# Mutational analysis of a nanobody against an Enterobacterales relaxase

The target is a relaxase from Enterobacterales, possibly a single domain of the protein. The binding site comprises a helical face with exposed hydrophobic side chains, an adjoining strand and loop, and several acidic residues.

Target sequence: MLIRVKGYNDGGKEYLEEGKKNGRDLTREELDDRVILYGDLDLTQMIYRQIPDKGQERYVSFTLSFREEYVANETLLAITQEFKDFLMYAYEEEEYNFYAEAHIPKIKFLPDQKTGKMIERKPHIHILVPRKICYPAGK

Starting nanobody (VHH) sequence: EVQLVESGGGLVQAGESLRLSCAASGSISRAIYMGWYRQPPGKQREGVAAILRDGTPYYAESVKGRFAISKANAKNTVYLQMNSLRPEDTAVYYCKVFIRPGYYWGQGTQVTVSS

Modelled complex:
Amino acid sequence: MLIRVKGYNDGGKEYLEEGKKNGRDLTREELDDRVILYGDLDLTQMIYRQIPDKGQERYVSFTLSFREEYVANETLLAITQEFKDFLMYAYEEEEYNFYAEAHIPKIKFLPDQKTGKMIERKPHIHILVPRKICYPAGK
Amino acid sequence: EVQLVESGGGLVQAGESLRLSCAASGSISRAIYMGWYRQPPGKQREGVAAILRDGTPYYAESVKGRFAISKANAKNTVYLQMNSLRPEDTAVYYCKVFIRPGYYWGQGTQVTVSS
């Protein structure tokens, strides 16, 4: 499992719902099933959008990428819970906001646009954490 | 198991106010957050406002400054005060409560704002 971390100012909901084009005209709905693992995406967006926008990163995105072609939903839920507990161990639940969803490939193989080689698409967990709610422990 | 019942919807003219209520059949003291969502005609459901357990409110940009969310834990009730209503606020309004591990949704109440 590979973990990528990047901060963003906005656009998290649009990315998860609509996706990026990889030089193809396929939509998120055509490429993936979206499975909510924790939280509420509209709430997460409302929270990070209410941070005064000074061009700074307002949320952090984590992408958990699997090497397996198939990961059971129960395993995705368990990994998400473990990751949340690890990431937020110093905080009470009320002190942060955490959203997670899995993208499960509907289309398991796509040709690489440059090489024509078939690339197997694998499950991911996408996690959004607004930068506002991380309160100090002991409040 | 929590059941949610929305009330207070109706037909009003632009510029008027409505107050929505969401009564819960069970305790909402354990709720991590509560919120209001709306589904405009022919559109997807969208988040309107949320209130965290500590009482901190959050709003969608389209309603900020016009709508106010509140709760009364002793009454197991969440409120949405909607002021300066516009025709684009016309939607079915749903209450939602997050109590780990899941969500509970109300049945919805219609709000119609005529010009």

In the starting complex, binder Y33, L52 and Y58 cover the helical face formed by target L43, M46, I47 and Q50, while binder F98 and Y103 meet target Y38 and G39. Binder K96, R100 and R53 form salt bridges with target D40, E93 and E94, respectively.

All structures and outcomes here are computed rather than measured. Each variant is built on and compared with the reference, the best design up to that point. Mutations always refer to the binder.

## 1. P57->V, Y58->F and R100->Y

In silico, affinity declines relative to the starting design with P57->V, Y58->F and R100->Y. In CDR2, F58 still covers the target helix but lacks the hydroxyl that bonded to target K132, and V57, like the proline, only grazes target Q50. In CDR3, Y100 gives up the salt bridge to target E93. The individual effects cannot be separated.

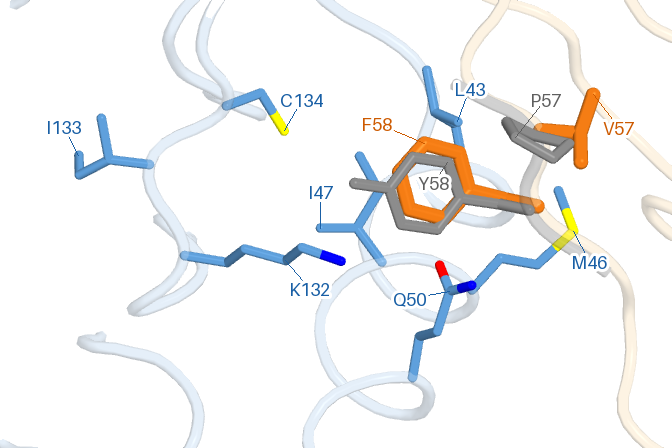
Y58->F and P57->V near target M46, I47, Q50 and K132, with old side chains gray, new ones orange and target residues blue. Here and below, any dashes link polar atoms that lie close in one sampled model; some don't hold up in repeat predictions, and the text doesn't count them.

## 2. Y58->N and Y103->H

Predicted affinity with Y58->N and Y103->H is severely compromised. The short, polar N58 reaches target Q50 but no longer M46 or I47, while H103 in CDR3 stays against target G39 without bonding to its backbone. Uncovering the hydrophobic helix face is plausibly the greater cost.

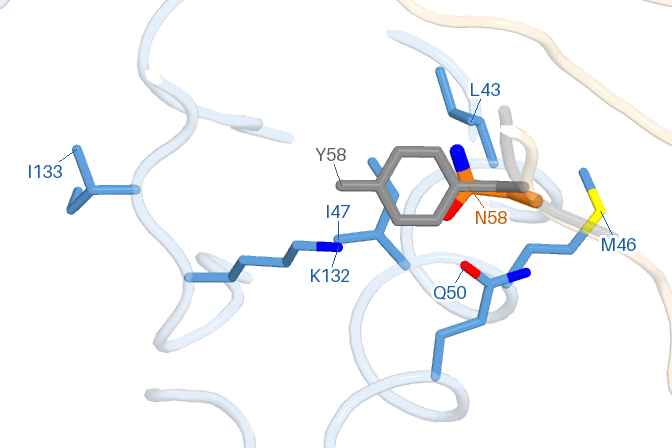
Y58->N beside target M46, I47 and Q50.

## 3. Y33->F and D54->N

With Y33->F and D54->N present, the binder's hold is expected to tighten. F33 in CDR1 keeps the contacts with target D40 and L43, so the hydroxyl appears unnecessary. N54 in CDR2 settles against target P136 and removes a negative charge, which may suit this acidic site. Binder Y58 gains target L43 and loses its hydrogen bond to target K132, suggesting that this bond is dispensable. The variant becomes the reference.

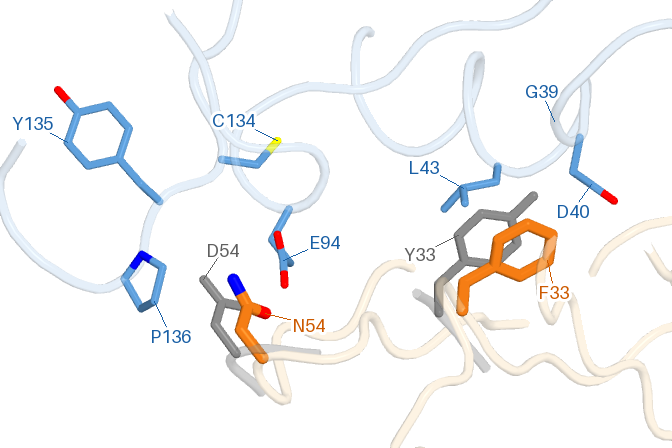
Y33->F and D54->N with target D40, L43, Y135 and P136.

## 4. I32->L, F98->Y and R100->G

Introduced together, I32->L, F98->Y and R100->G have little effect on modelled binding. L32 in CDR1 lies more fully against target E93, and Y98 in CDR3 trades contact with target Y38 for a hydrogen bond to the G39 backbone. G100 loses all the arginine's contacts, and binder Y103 leaves target G39. Gains and losses may cancel, and the reference stands.

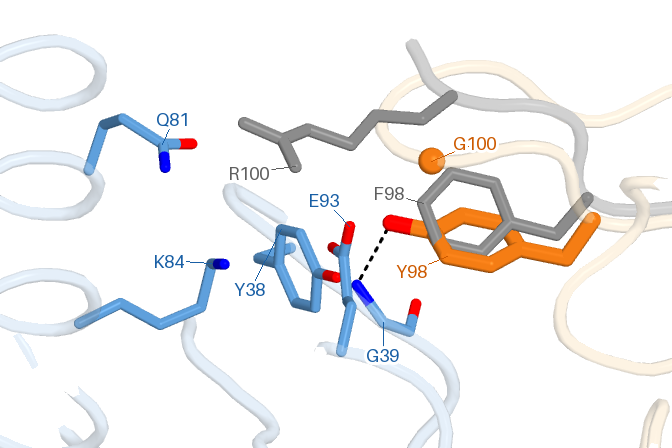
F98->Y and R100->G near target Y38, G39, K84 and E93.

## 5. I32->L, G102->I and Y103->D

Computed affinity improves over the reference with I32->L, G102->I and Y103->D. Leucine, which branches farther from the backbone, rests against target E93 where isoleucine only brushed it, and binder R100 also packs against that glutamate. Neither I102 nor D103 makes a lasting contact, so the former bond from binder Y103 to target G39 seems expendable. L32 offers the most visible explanation, although it is not isolated. All three mutations are carried forward.

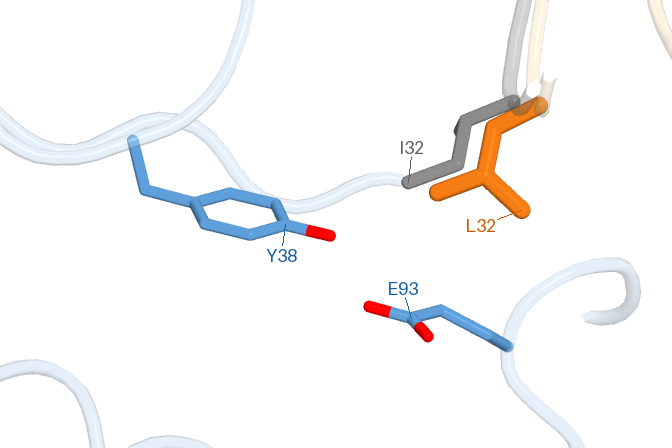
I32->L beside target Y38 and E93.

## 6. Y58->L and R100->Y

Predicted affinity with Y58->L and R100->Y is essentially unaltered. L58 retains target M46, I47 and Q50, although both it and binder L52 lose target L43. Y100 still lies against target Y38 and E93, shedding both the salt bridge and a likely repulsion from target K84. New contacts, from binder L32 to target E94 and from the binder P57 backbone to target Q50, may compensate. Neither mutation is kept.

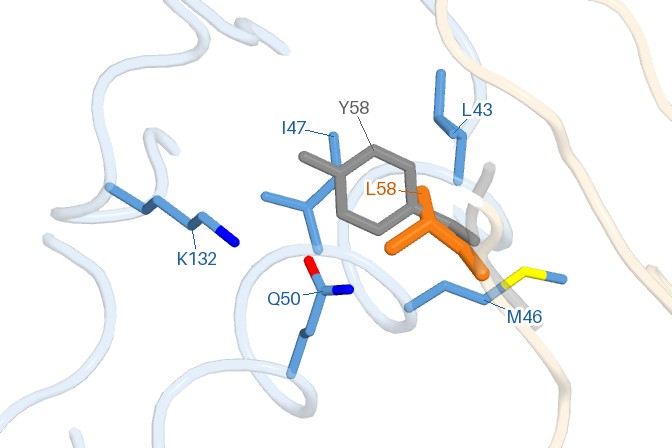
Y58->L facing target L43, M46, I47 and Q50.

## 7. S29->A and T56->S

With S29->A and T56->S in place, the binder's modelled hold stays about the same. Position 29 in CDR1 has no stable contact in either form. S56 in CDR2 gains a hydrogen bond to the backbone of target Y135, but a peripheral bond may do little more than replace one to water. The reference is unchanged.

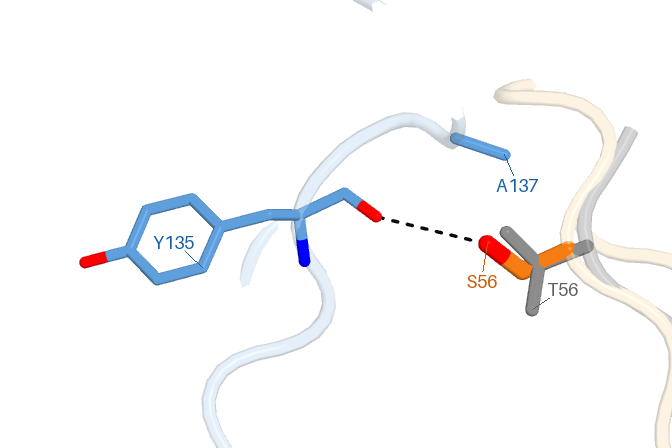
T56->S near target Y135 and A137.

## 8. L32->G and F33->L

Introducing L32->G and F33->L greatly impairs predicted binding. Glycine has no side chain to lay against target E93, and L33 keeps target L43 but loses D40. Binder F98 and R100 also part from target Y38, which suggests that bulk in CDR1 helps to position CDR3.

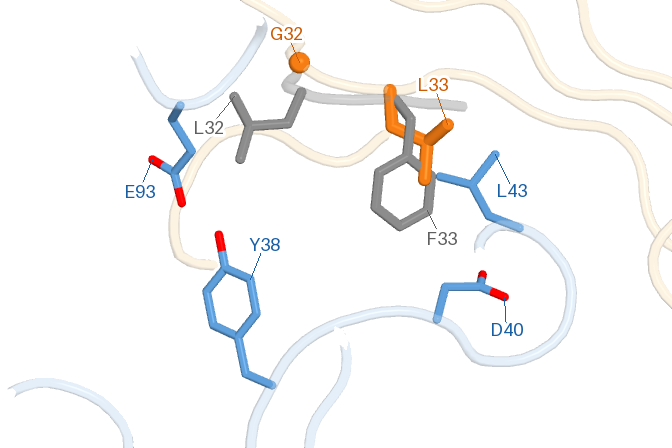
F33->L and L32->G with target Y38, D40, L43 and E93.

## 9. R100->G and P101->A

In silico, the variant with R100->G and P101->A surpasses the reference in affinity. Removing the arginine sacrifices its packing and its salt bridge to target E93, but also takes a positive charge away from target K84. A101 meets target Y38, which the proline did not, while binder L32 gains target E94 and binder F98 gains target G39. Because R100->G brought no net gain in variant 4, the benefit may depend on its surroundings, perhaps a loop freed of proline. Both mutations enter the reference.

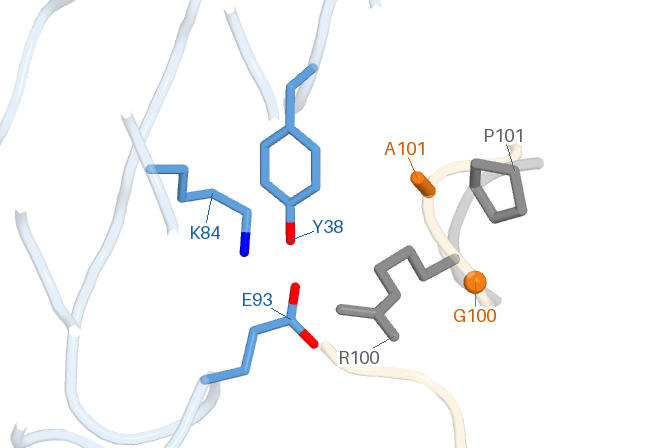
R100->G and P101->A near target Y38, K84 and E93.

## 10. P57->F and F98->G

Modelled affinity with P57->F and F98->G is compromised. Despite its size, F57 only skims target Q50. G98 loses the ring that covered target Y38 and G39, and binder A101 also leaves target Y38. A new backbone hydrogen bond between binder G100 and target G39 apparently cannot replace this packing.

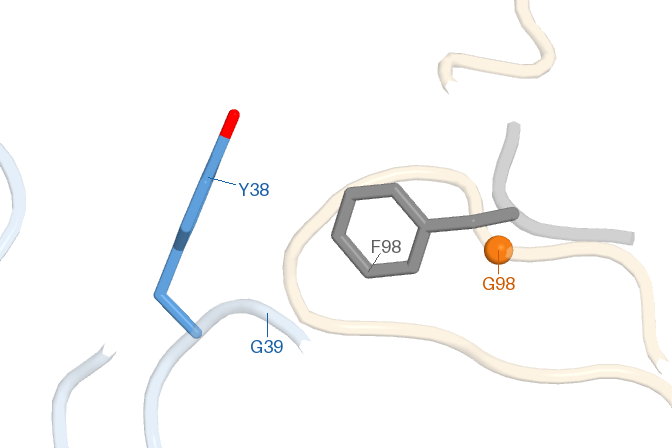
F98->G beside target Y38 and G39.

## 11. R53->H and K96->L

With R53->H and K96->L, the binder's hold is predicted to loosen sharply. R53 in CDR2 and K96 in CDR3 pair with target E94 and D40 in the reference, and neither a mostly neutral histidine nor a leucine supplies the same charge. The variant cannot be placed reliably on the target, so lost charge pairing is an inference from the old contacts alone.

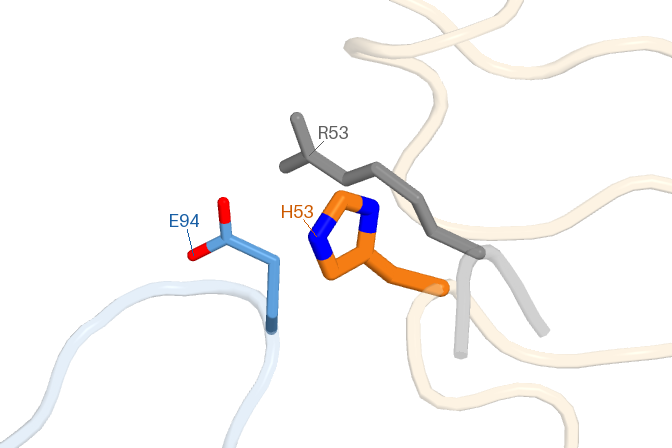
R53->H with target E94.

## 12. L32->N, L52->I and R53->G

Together, L32->N, L52->I and R53->G weaken computed binding. N32 makes only glancing contact where leucine lay against target E93 and E94. In CDR2, I52 shifts from target L43 to Y135, and G53 forfeits the salt bridge to target E94. Any of these losses could contribute.

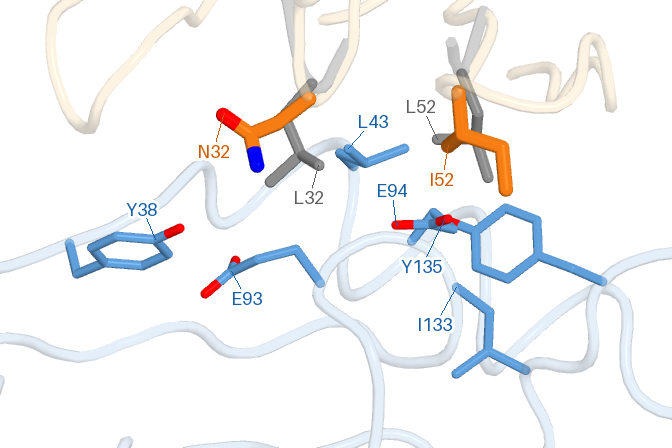
L32->N and L52->I among target L43, E93, E94 and Y135.

## 13. L32->K and L52->F

In silico, affinity falls below that of the reference with L32->K and L52->F. K32 loses target E94 but forms a salt bridge with target E93 and a hydrogen bond to its backbone, while F52 extends from target L43 to I47 and C134. These contacts do not explain the decline, though the cost of desolvating lysine or fitting a larger ring might.

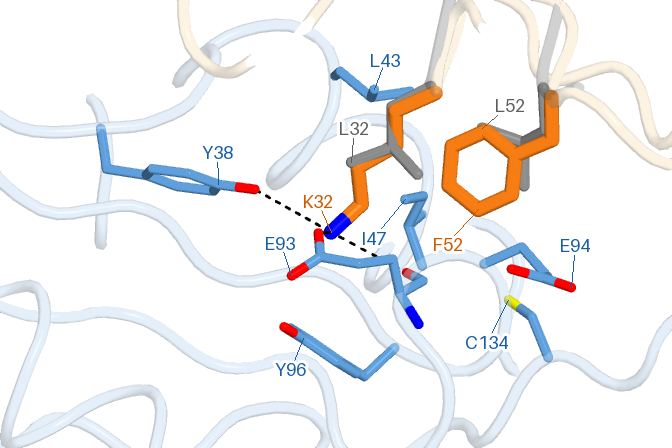
L52->F and L32->K with target L43, I47, E93 and C134.

## 14. K96->A and A101->L

Predicted affinity with K96->A and A101->L is heavily compromised. No dependable model of the complex emerges, so whether L101 crowds target Y38 is unknown. A96 cannot form the salt bridge to target D40. As in variant 11, a large loss accompanies removal of this lysine, which points to it as an anchor, although neither variant changes it alone.

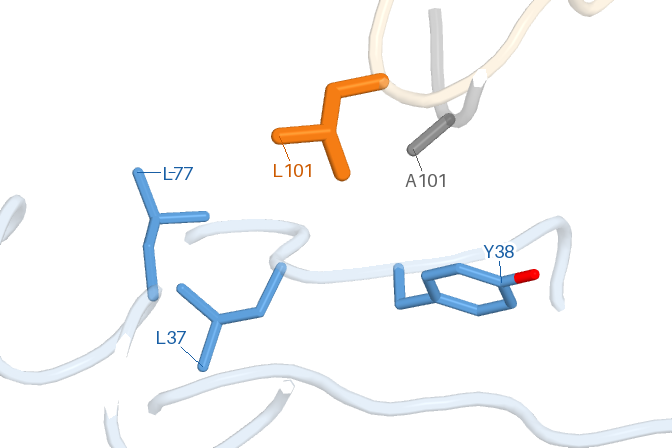
A101->L near target L37, Y38 and L77.

## 15. F33->W and L52->G

Given F33->W and L52->G, the binder's grip is expected to loosen. W33 keeps target L43 and reaches I47, but leaves D40. G52 makes no stable contact, and binder Y58 also withdraws from target L43. The larger ring seems unable to make up for the thinner cover around that leucine, even with new contacts from binder N54 to target C134 and Y135.

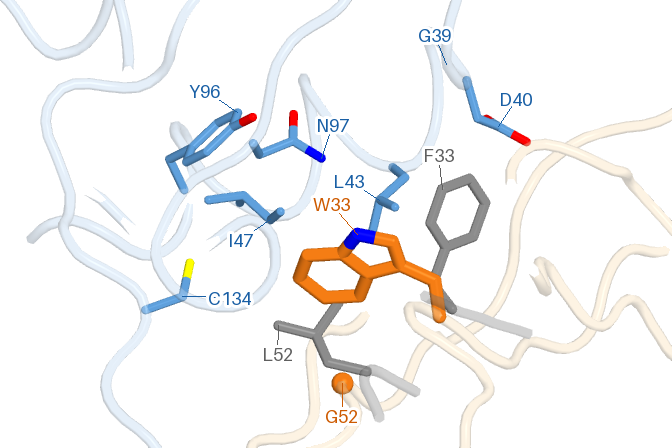
F33->W and L52->G around target D40, L43 and I47.

## 16. P57->Y and Y58->L

When introduced into the reference, P57->Y and Y58->L impair modelled binding. L58 touches the same target helix residues as the tyrosine, and the Y57 backbone gains a hydrogen bond to target Q50, so the contacts offer no clear cause. Leucine's smaller surface or the loss of proline's rigidity may be responsible.

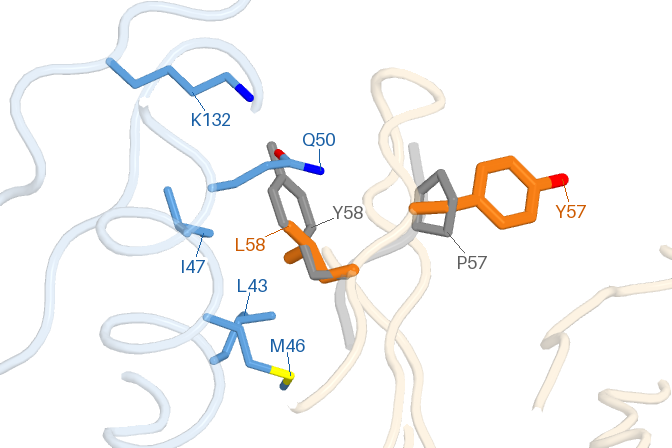
Y58->L and P57->Y facing target L43, M46, I47 and Q50.

## 17. S29->A and I102->R

Computed affinity with S29->A and I102->R is on par with the reference. Neither position engages the target steadily before or after mutation, which probably explains why even an added charge is tolerated. Binder A50 gains contact with target L43 without evident benefit, and the reference is retained.

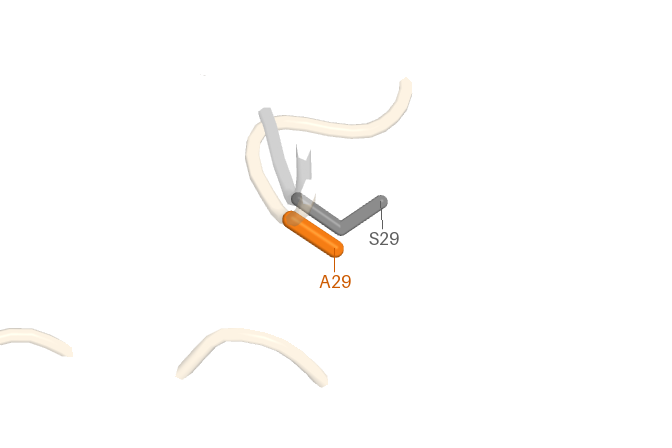
S29->A, with no target residue close enough to be drawn.

## 18. Y58->L and F98->Y

Predicted affinity with Y58->L and F98->Y is reduced. L58 loses target L43, and Y98 again exchanges contact with target Y38 for a hydrogen bond to the G39 backbone. Each mutation has appeared in a neutral variant, where accompanying changes may have masked a cost in packing.

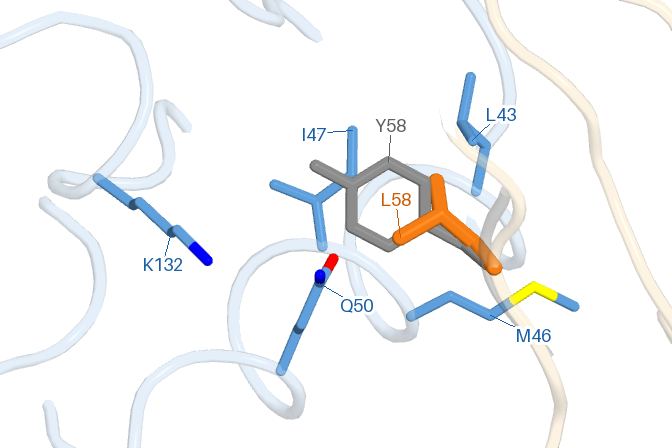
Y58->L beside target L43, M46, I47 and Q50.

## The final design and the preferences of the site

The best design is variant 9, whose predicted binding is far better than that of the starting nanobody and whose interface is modelled with confidence. It carries I32->L, Y33->F, D54->N, R100->G, P101->A, G102->I and Y103->D.

Final sequence: EVQLVESGGGLVQAGESLRLSCAASGSISRALFMGWYRQPPGKQREGVAAILRNGTPYYAESVKGRFAISKANAKNTVYLQMNSLRPEDTAVYYCKVFIGAIDYWGQGTQVTVSS

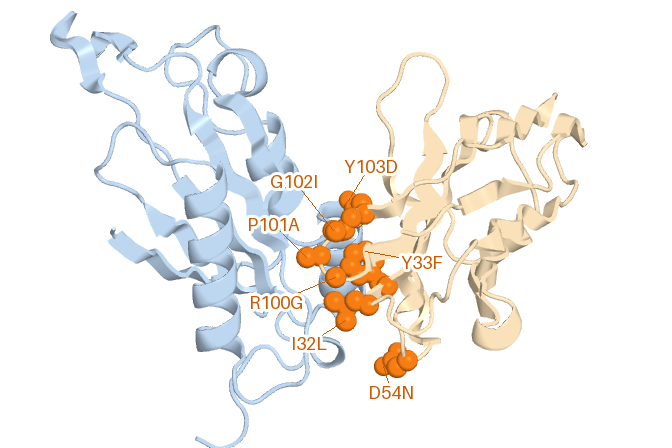
The final complex, with the target pale blue, the binder pale orange and side chains that differ from the start as orange spheres.

The predictions favor hydrophobic cover combined with specifically placed positive charges, although every assignment is inferred from mutations made in combination. Binder K96, paired with target D40, is the strongest candidate for an anchor, and binder R53 supplies a second salt bridge to target E94. Framework Y37 and the G47 backbone, never varied, add hydrogen bonds to target D40 and D42.

Over the target helix from L43 to Q50, the models prefer a binder with phenylalanine at 33, leucine at 52 and tyrosine at 58. They also favor leucine at 32 against target E93 and E94, phenylalanine at 98 over target Y38 and G39, and the small pair G100 and A101 in CDR3. Binder positions 29 and 102 appear permissive.

The changes to avoid, on these predictions, are removing the charges at binder 96 and 53, cutting 32, 52 or 98 back to glycine, and placing a small polar residue at 58. An extra hydrogen bond or salt bridge is no assurance of better predicted affinity, particularly when it displaces existing packing.